The target is an HTH cro/C1-type domain-containing protein from bacteria.

Target sequence: MIMFKNGMRPVHPGEILREDYLVPLELSANALARRLHVPAPRINDIVRERRGISADTAMRLARYFGGDARSWLDLQAAYDLRVAEIENLRRIEREITPAAA

Starting nanobody, numbered sequentially along its chain: EVQLLESGGGEVQPGGSLRLSCAASGFPISMSVMSWYRQAPGKQREWVSVILPLGLTKYAESVKGRFTISRDNAKNTLYLQMSSLRAEDTAVYYCAKSDYLTWKKALANIAYWGQGTLVTVKP

The predicted pose of the binder on its target:
């Protein structure tokens, strides 16, 4: 079963940061980490899609690139939900009866 | 269902301005890569501008400094403000949405198009 056939692919916020910001700006993850005043592993792990966007990171990204921190957190929540749906939705539906049903 | 409805086209004098709107439904534009394309008579459809989910904007070289893409997330509406219009800007303008969230993949893979709105710049 593939959850992606209707365009509902999980897109990690790190892919967006990498492909839409870092690559076009020719800015490395290490350089961004210095400008955000965070340890380099934080940004590198996000870009490698091994770490999510925390509120602190979202605020720093919004300050540096513009926009708002909430948008970054919304992208993270959408990713987390899509991944959880792909991995667990059928099991959750089998195990839990809706209270209002 | 995704729907895109453009408006705001019309006739304008050279050097004039127009603002195009694209009312979107069925999805939040704030979480989408939204773009404008145009097609002049007898020509292929060409990319004009894009706004990314996080607000970064990009423009085709031919329109830089003259056109501004923007959106109103509360109204779920995309805009294209066109200034210093020239005869070569005469085209049908289309609003577009992709199911991809990164710029280059999104522009290579447009899933939904509006009906288009005609902009005519008089001689």
């Amino acid at each position: 079963m593939i959850m992606f056939k209707n365009g509902m692919r999980p897109v990690h916020p790190g892919e967006i940061l990498r492909e839409d910001y870092l690559v076009p700006l020719e800015l490395s993850a290490n350089a961004l980490a210095r400008r955000l005043h965070v340890p380099a592993p934080r940004i590198n792990d996000i870009v490698r899609e091994r770490r999510g966007i925390s509120a602190d990171t979202a605020m720093r990204l919004a300050r540096y690139f513009g926009g708002d921190a909430r948008s970054w957190l919304d992208l993270q929540a959408a990713y987390d939900l899509r991944v959880a749906e792909i991995e667990n939705l059928r099991r959750i539906e089998r195990e839990i009866t809706p209270a209002a049903a | 269902e995704v729907q895109l409805l453009e408006s705001g086209g019309g006739e304008v004098q050279p050097g004039g301005s127009l603002r195009l709107s694209c009312a979107a439904s069925g999805f939040p534009i704030s979480m989408s890569v939204m773009s404008w394309y145009r097609q002049a008579p007898g020509k292929q459809r060409e990319w004009v501008s894009v706004i990314l989910p996080l607000g970064l904007t990009k423009y085709a070289e031919s329109v830089k400094g003259r056109f501004t893409i923007s959106r109103d997330n509360a109204k779920n509406t995309l805009y294209l403000q066109m200034s210093s219009l020239r005869a070569e800007d005469t085209a049908v303008y289309y609003c577009a949405k992709s199911d991809y969230l990164t710029w280059k993949k999104a522009l290579a893979n447009i899933a939904y198009w509006g009906q288009g709105t005609l902009v005519t710049v008089k001689p």

However plausible they look, the structures and binding effects described here are predictions, not measurements.

What does p.Met31Tyr, in the binder's CDR1, do to the starting design?

Predicted affinity falls. A flexible, sulfur-containing side chain gives way to a broad aromatic ring. Neither the starting design nor this candidate can be placed reliably on the target, so no contact explains the loss. The starting design remains the running best.

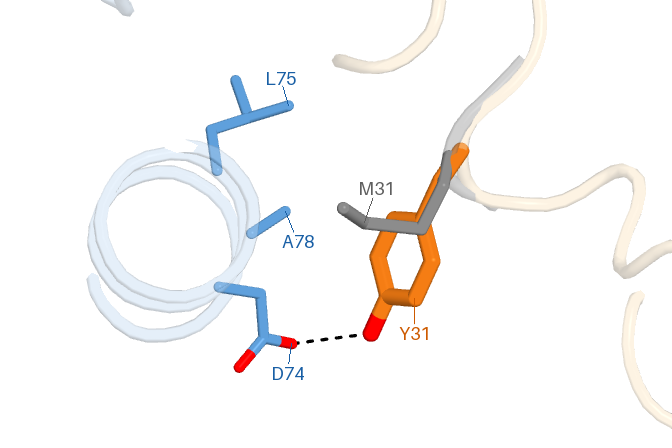
The replacement p.Met31Tyr, with the old side chain in gray, the new one in orange, and target Asp74, Leu75 and Ala78 in blue. These views use one predicted model apiece and draw its polar contacts as dashes; some don't hold up in repeat predictions, and the text doesn't count them.

How does p.Met31Val fare at the same position?

It ranks lower than the starting design. Valine is hydrophobic like methionine, but shorter and branched close to the backbone. With the binding geometry uncertain, there is no telling which difference matters, and Met31 stays.

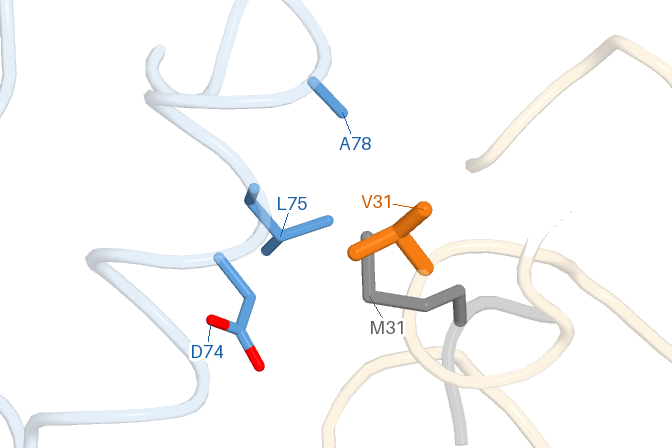
The replacement p.Met31Val, shown with target Asp74, Leu75 and Ala78.

What comes of p.Leu52Phe in the binder's CDR2?

The result is a predicted loss. Phenylalanine keeps the position nonpolar while making it larger and flatter. The modelled complex is too uncertain, before and after, to show what that ring meets.

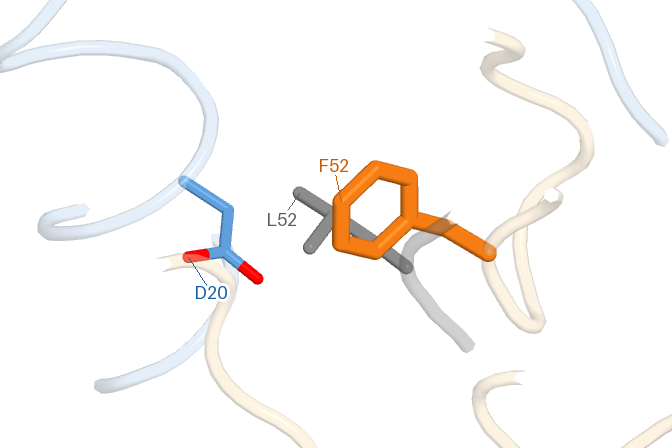
A close-up of p.Leu52Phe with target Asp20.

And what about p.Leu52Tyr?

This candidate ranks lower, again without a dependable placement. Since the ring loses with or without a hydroxyl, binder position 52 may have little room for aromatic bulk.

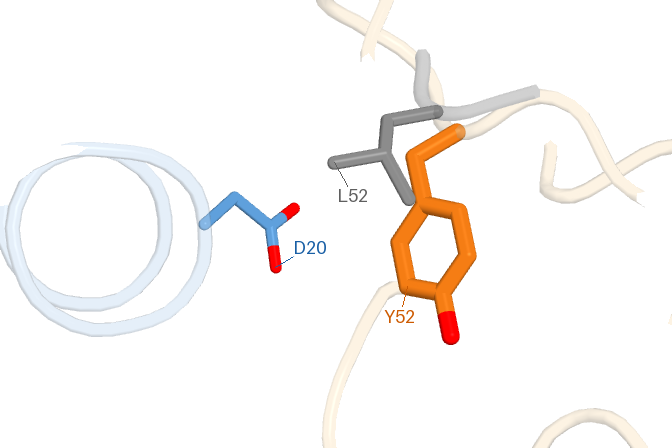
A close-up of p.Leu52Tyr with target Asp20.

What is the effect of p.Thr102Gln in the binder's CDR3?

Predicted affinity falls below that of the starting design. Glutamine trades threonine's compact methyl and hydroxyl groups for a longer, more mobile amide side chain. No trustworthy contacts are available to explain the result.

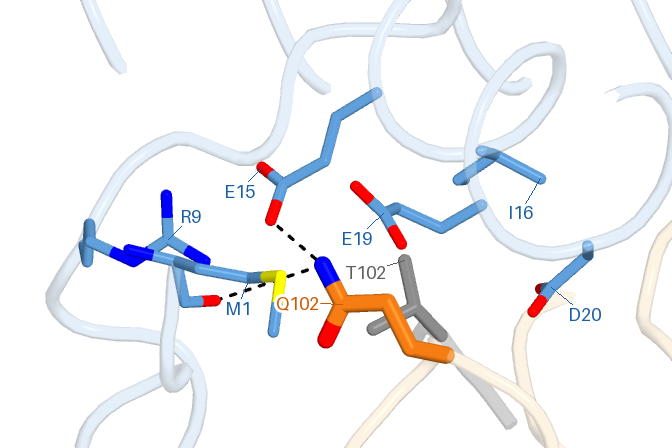
The replacement p.Thr102Gln, with target residues including Glu15, Ile16, Glu19 and Asp20.

How does p.Leu101Trp, next door in CDR3, compare with the running best?

It brings a predicted loss. Tryptophan offers more hydrophobic surface than leucine but needs much more space. Whether crowding is responsible stays open, as neither version settles clearly onto the target.

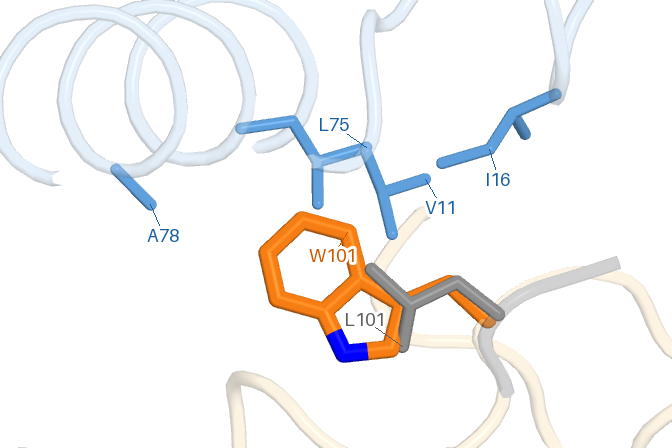
The replacement p.Leu101Trp, with target Val11, Ile16, Leu75 and Ala78.

What happens with p.Tyr100Gly, also in CDR3?

The candidate ranks lower. Glycine removes the side chain and loosens the backbone, and the binder's placement remains unresolved. Simply taking away the tyrosine ring appears to offer no benefit.

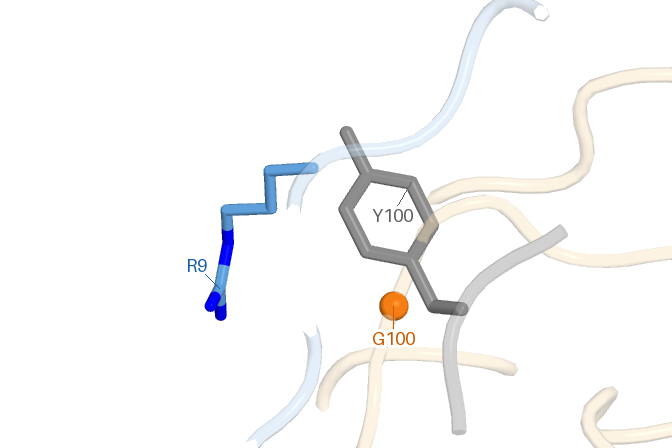
A view of p.Tyr100Gly with target Arg9.

Where does p.Leu56Pro, in CDR2, leave the design?

Its predicted affinity falls. Proline restricts the backbone and removes an amide hydrogen, which could alter the loop, though there is no reliable complex in which to check this. The starting design is still the running best.

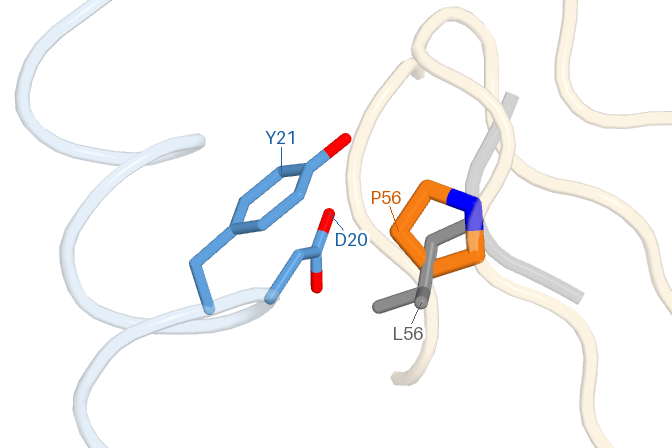
A view of p.Leu56Pro with target Asp20 and Tyr21.

What does p.Tyr100Asp do in CDR3?

Predicted affinity rises sharply, and this candidate becomes the running best. Where the tyrosine version has no dependable placement, the binder now takes up a defined one, with Asp100 forming a salt bridge to target Arg9. Its carboxylate also lies near the similarly charged target Glu15, but pairing with the positive arginine seems to outweigh that repulsion. The loss with glycine suggests that the benefit comes from what aspartate adds. Asp100 is carried forward.

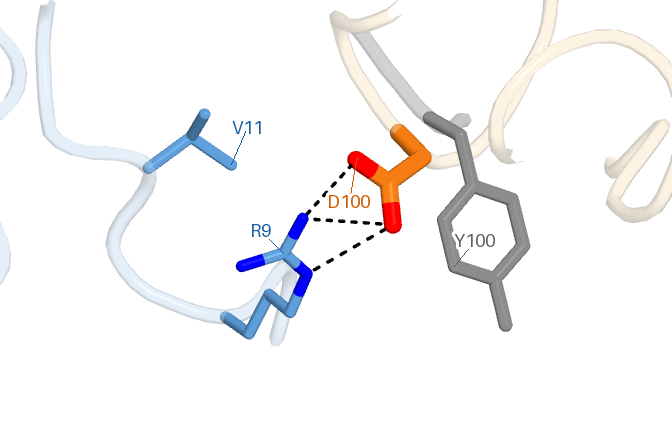
The replacement p.Tyr100Asp, with target Arg9 and Val11.

With Asp100 in place, how does p.Pro53Leu in CDR2 fare?

It ranks far lower. Binder Pro53 only grazes target Leu75, whereas leucine packs against it. Elsewhere, however, binder Met31 loses its contact with target Leu75, and binder Leu101 loses its contact with target Ile16. The larger side chain, or the loss of proline's rigidity, may shift the binder enough that closer local packing costs hydrophobic contact in the other loops.

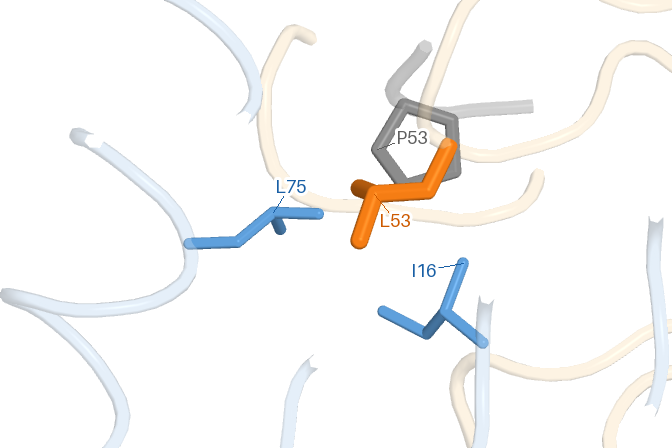
A close-up of p.Pro53Leu with target Ile16 and Leu75.

What follows from p.Met31Arg in CDR1?

A predicted loss follows. In the running best, Met31 lies against target Asp74 and Leu75. Arginine could in principle pair with that aspartate, yet it makes no lasting contact with the target. Methionine's slender, uncharged chain probably fits this helix surface better, which would also agree with the earlier losses for tyrosine and valine.

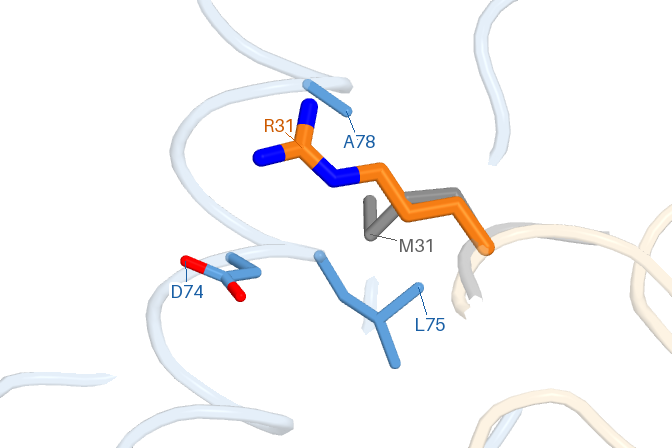
The replacement p.Met31Arg, with target Asp74, Leu75 and Ala78.

How does the design respond to p.Asp99Met in CDR3?

Predicted affinity is essentially unchanged. Binder Asp99 just brushes target Met8, while methionine rests against both Gly7 and Met8 in that target loop. The added packing may be worth little, or may be offset by the cost of ordering a flexible side chain. The running best keeps Asp99.

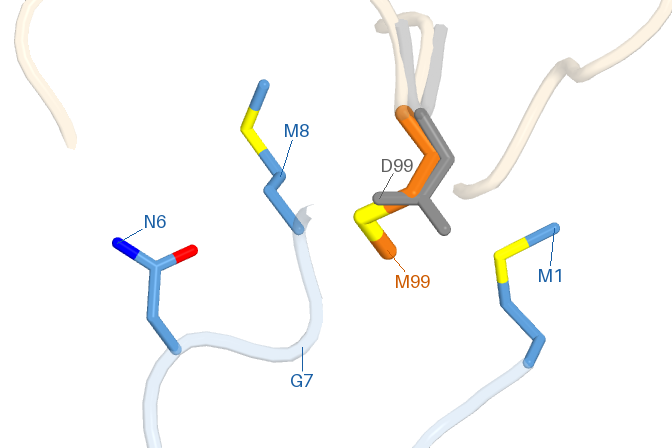
A view of p.Asp99Met with target Met1, Asn6, Gly7 and Met8.

What is the outcome of p.Leu54Phe in CDR2?

It is a large predicted loss. Binder Leu54 nestles among target Tyr21, Ser71, Trp72 and Leu75, a mostly hydrophobic patch formed by helices. Phenylalanine retains Tyr21 and Leu75 and reaches target Ile16, but gives up Ser71 and Trp72. Both side chains are nonpolar, so shape is the likely issue: a flat ring seems unable to sit where branched leucine does.

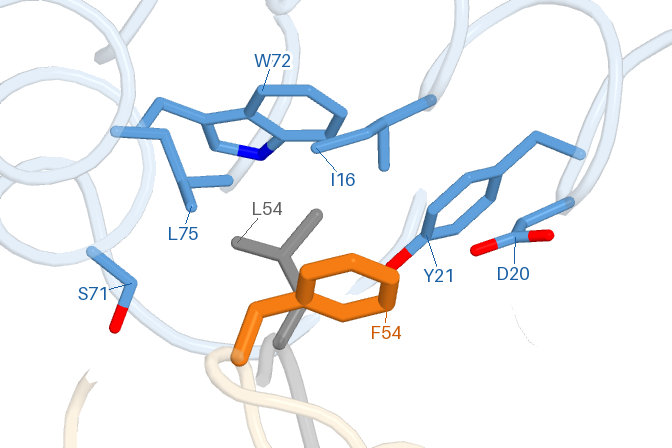
The replacement p.Leu54Phe, with target Ile16, Asp20, Tyr21, Ser71, Trp72 and Leu75.

Where does p.Ile29Val, in CDR1, rank?

It comes out about level with the running best and is not adopted. Neither isoleucine nor valine touches the target consistently from this position, so trimming one carbon presumably leaves the interface much as it is.

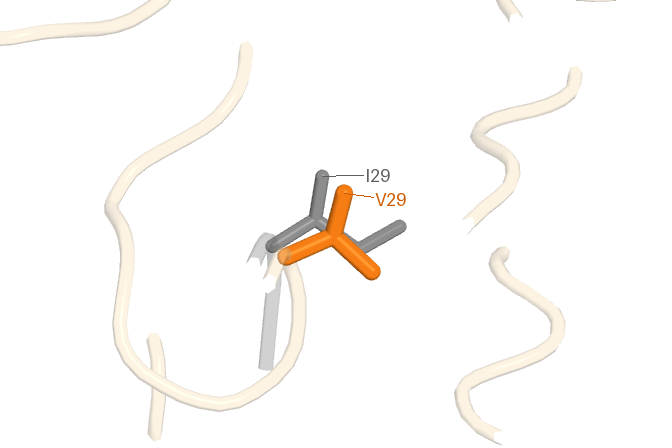
A close-up of p.Ile29Val, with no target residue near enough to be drawn.

What does p.Asp100Leu do to the running best?

Predicted affinity falls steeply. Leucine is branched much like aspartate but carries no charge, so it cannot form the salt bridge to target Arg9, and the binder's placement becomes uncertain again. Together with the tyrosine and glycine versions, this points to the carboxylate as the important feature of this CDR3 position.

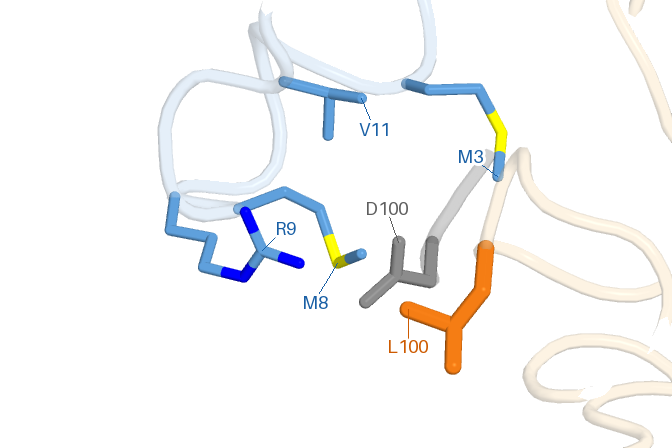
The replacement p.Asp100Leu, with target Met3, Mets8, Arg9 and Val11.

How does p.Leu52Tyr fare now that the binder carries Asp100?

The candidate ranks far lower than the running best. Leucine and tyrosine both lie against target Asp20, so the contacts alone do not explain the drop. It does echo the aromatic replacements in the starting design, supporting the idea that a large ring is hard to accommodate at this point in CDR2.

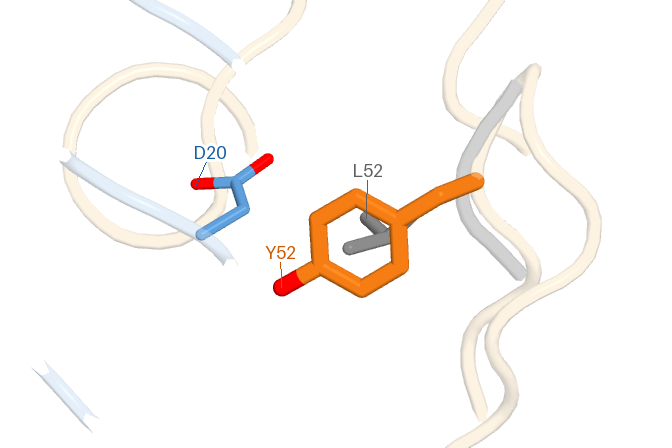
A view of p.Leu52Tyr with target Asp20.

What about p.Leu52Asn at that same position?

This is a predicted gain, and the candidate becomes the running best. Whereas leucine presses against target Asp20, asparagine only lightly touches target Ile16, Asp20 and Tyr21, and binder Trp103 in CDR3 now packs against Asp20. A small polar amide is plausibly a better neighbour for a carboxylate than leucine's hydrocarbon, and it may leave room for the tryptophan to approach. Asn52 is carried forward alongside Asp100.

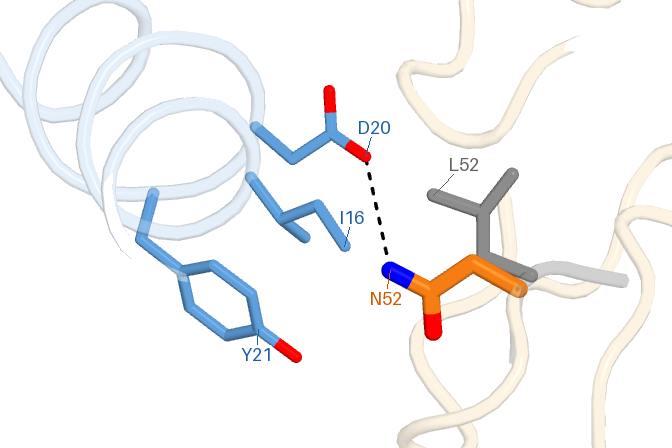
The replacement p.Leu52Asn, with target Ile16, Asp20 and Tyr21.

What happens when p.Ser98Val is added in CDR3?

Predicted affinity falls. Binder Ser98 has no persistent contact with the target, and valine picks up only a glancing one with target Met8, which does not account for the loss. Serine's small size or its hydroxyl may help CDR3 keep its shape.

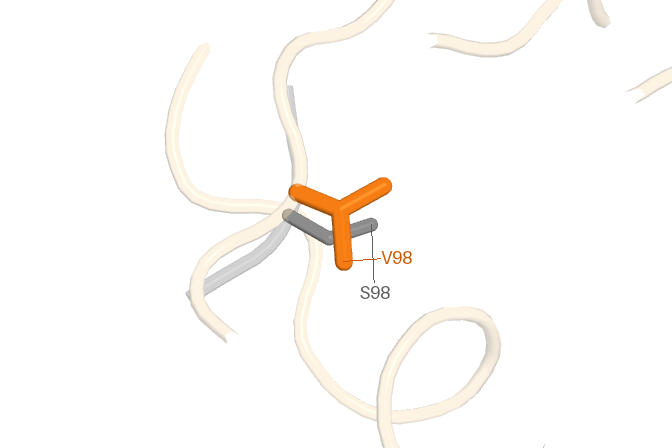
A close-up of p.Ser98Val, with no target residue within drawing range.

How does p.Asn52Pro in CDR2 compare with the running best?

It ranks far lower. Asparagine's light contacts with target Ile16, Asp20 and Tyr21 disappear, and proline makes no stable ones of its own. So large a loss from such slight contacts suggests that proline also disturbs the CDR2 backbone. Being compact is apparently not enough at this position.

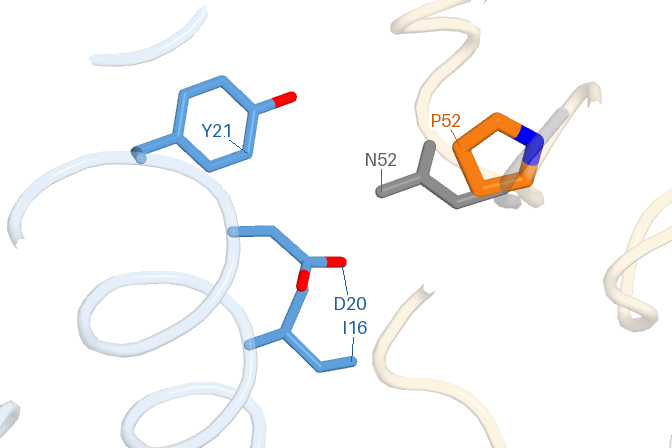
The replacement p.Asn52Pro, with target Ile16, Asp20 and Tyr21.

Which design ranks highest overall?

It is the one combining p.Tyr100Asp and p.Leu52Asn. It ranks far higher than the starting design, and its interface is modelled with confidence.

Final sequence: EVQLLESGGGEVQPGGSLRLSCAASGFPISMSVMSWYRQAPGKQREWVSVINPLGLTKYAESVKGRFTISRDNAKNTLYLQMSSLRAEDTAVYYCAKSDDLTWKKALANIAYWGQGTLVTVKP

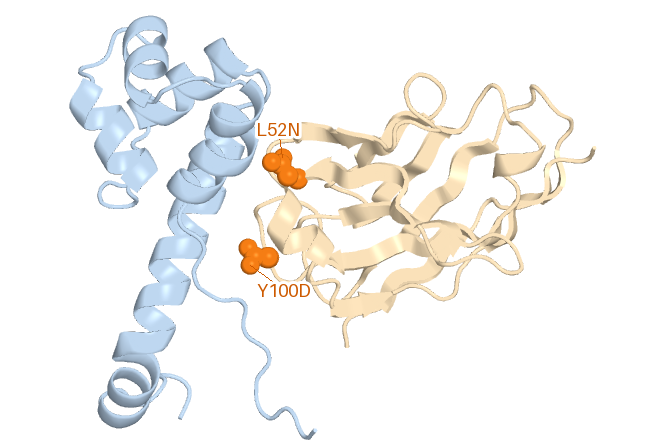
The whole final complex, with the target in pale blue, the binder in pale orange, and the changed side chains, Asn52 and Asp100, as orange spheres.

What does this target want from a binder?

The predictions favor a well-placed negative charge beside closely fitted hydrophobic packing. In CDR3, binder Asp100 pairs with target Arg9, and it is the only residue tried there that gives a defined complex. Binder Leu101 covers target Met8, Val11 and Ile16, while the compact Thr102 sits against target Glu15, Ile16 and Glu19. Binder Trp103 meets target Asp20 through packing and a backbone hydrogen bond, and binder Lys105 forms a salt bridge with target Glu15 despite lying near the positive Arg9. Neither Trp103 nor Lys105 is varied, so their importance is inferred from the structure alone.

In the other loops, the predictions favor nonpolar side chains of moderate size: binder Met31 against target Asp74 and Leu75, Pro53 against target Leu75, Leu54 among target Tyr21, Ser71, Trp72 and Leu75, and Leu56 against target Asp20 and Tyr21. Binder position 52, beside the target's acidic Asp20, does best with the small, polar asparagine.

They disfavor aromatic rings at binder positions 52 and 54, proline at 52, leucine at 53, arginine at 31, valine at 98 and removal of the charge at 100. Tyrosine or valine at 31, proline at 56, tryptophan at 101 and glutamine at 102 also rank lower, though these are tried only in the uncertainly placed starting design. Extra contact at one position is no guarantee of a predicted gain, especially when it costs packing elsewhere.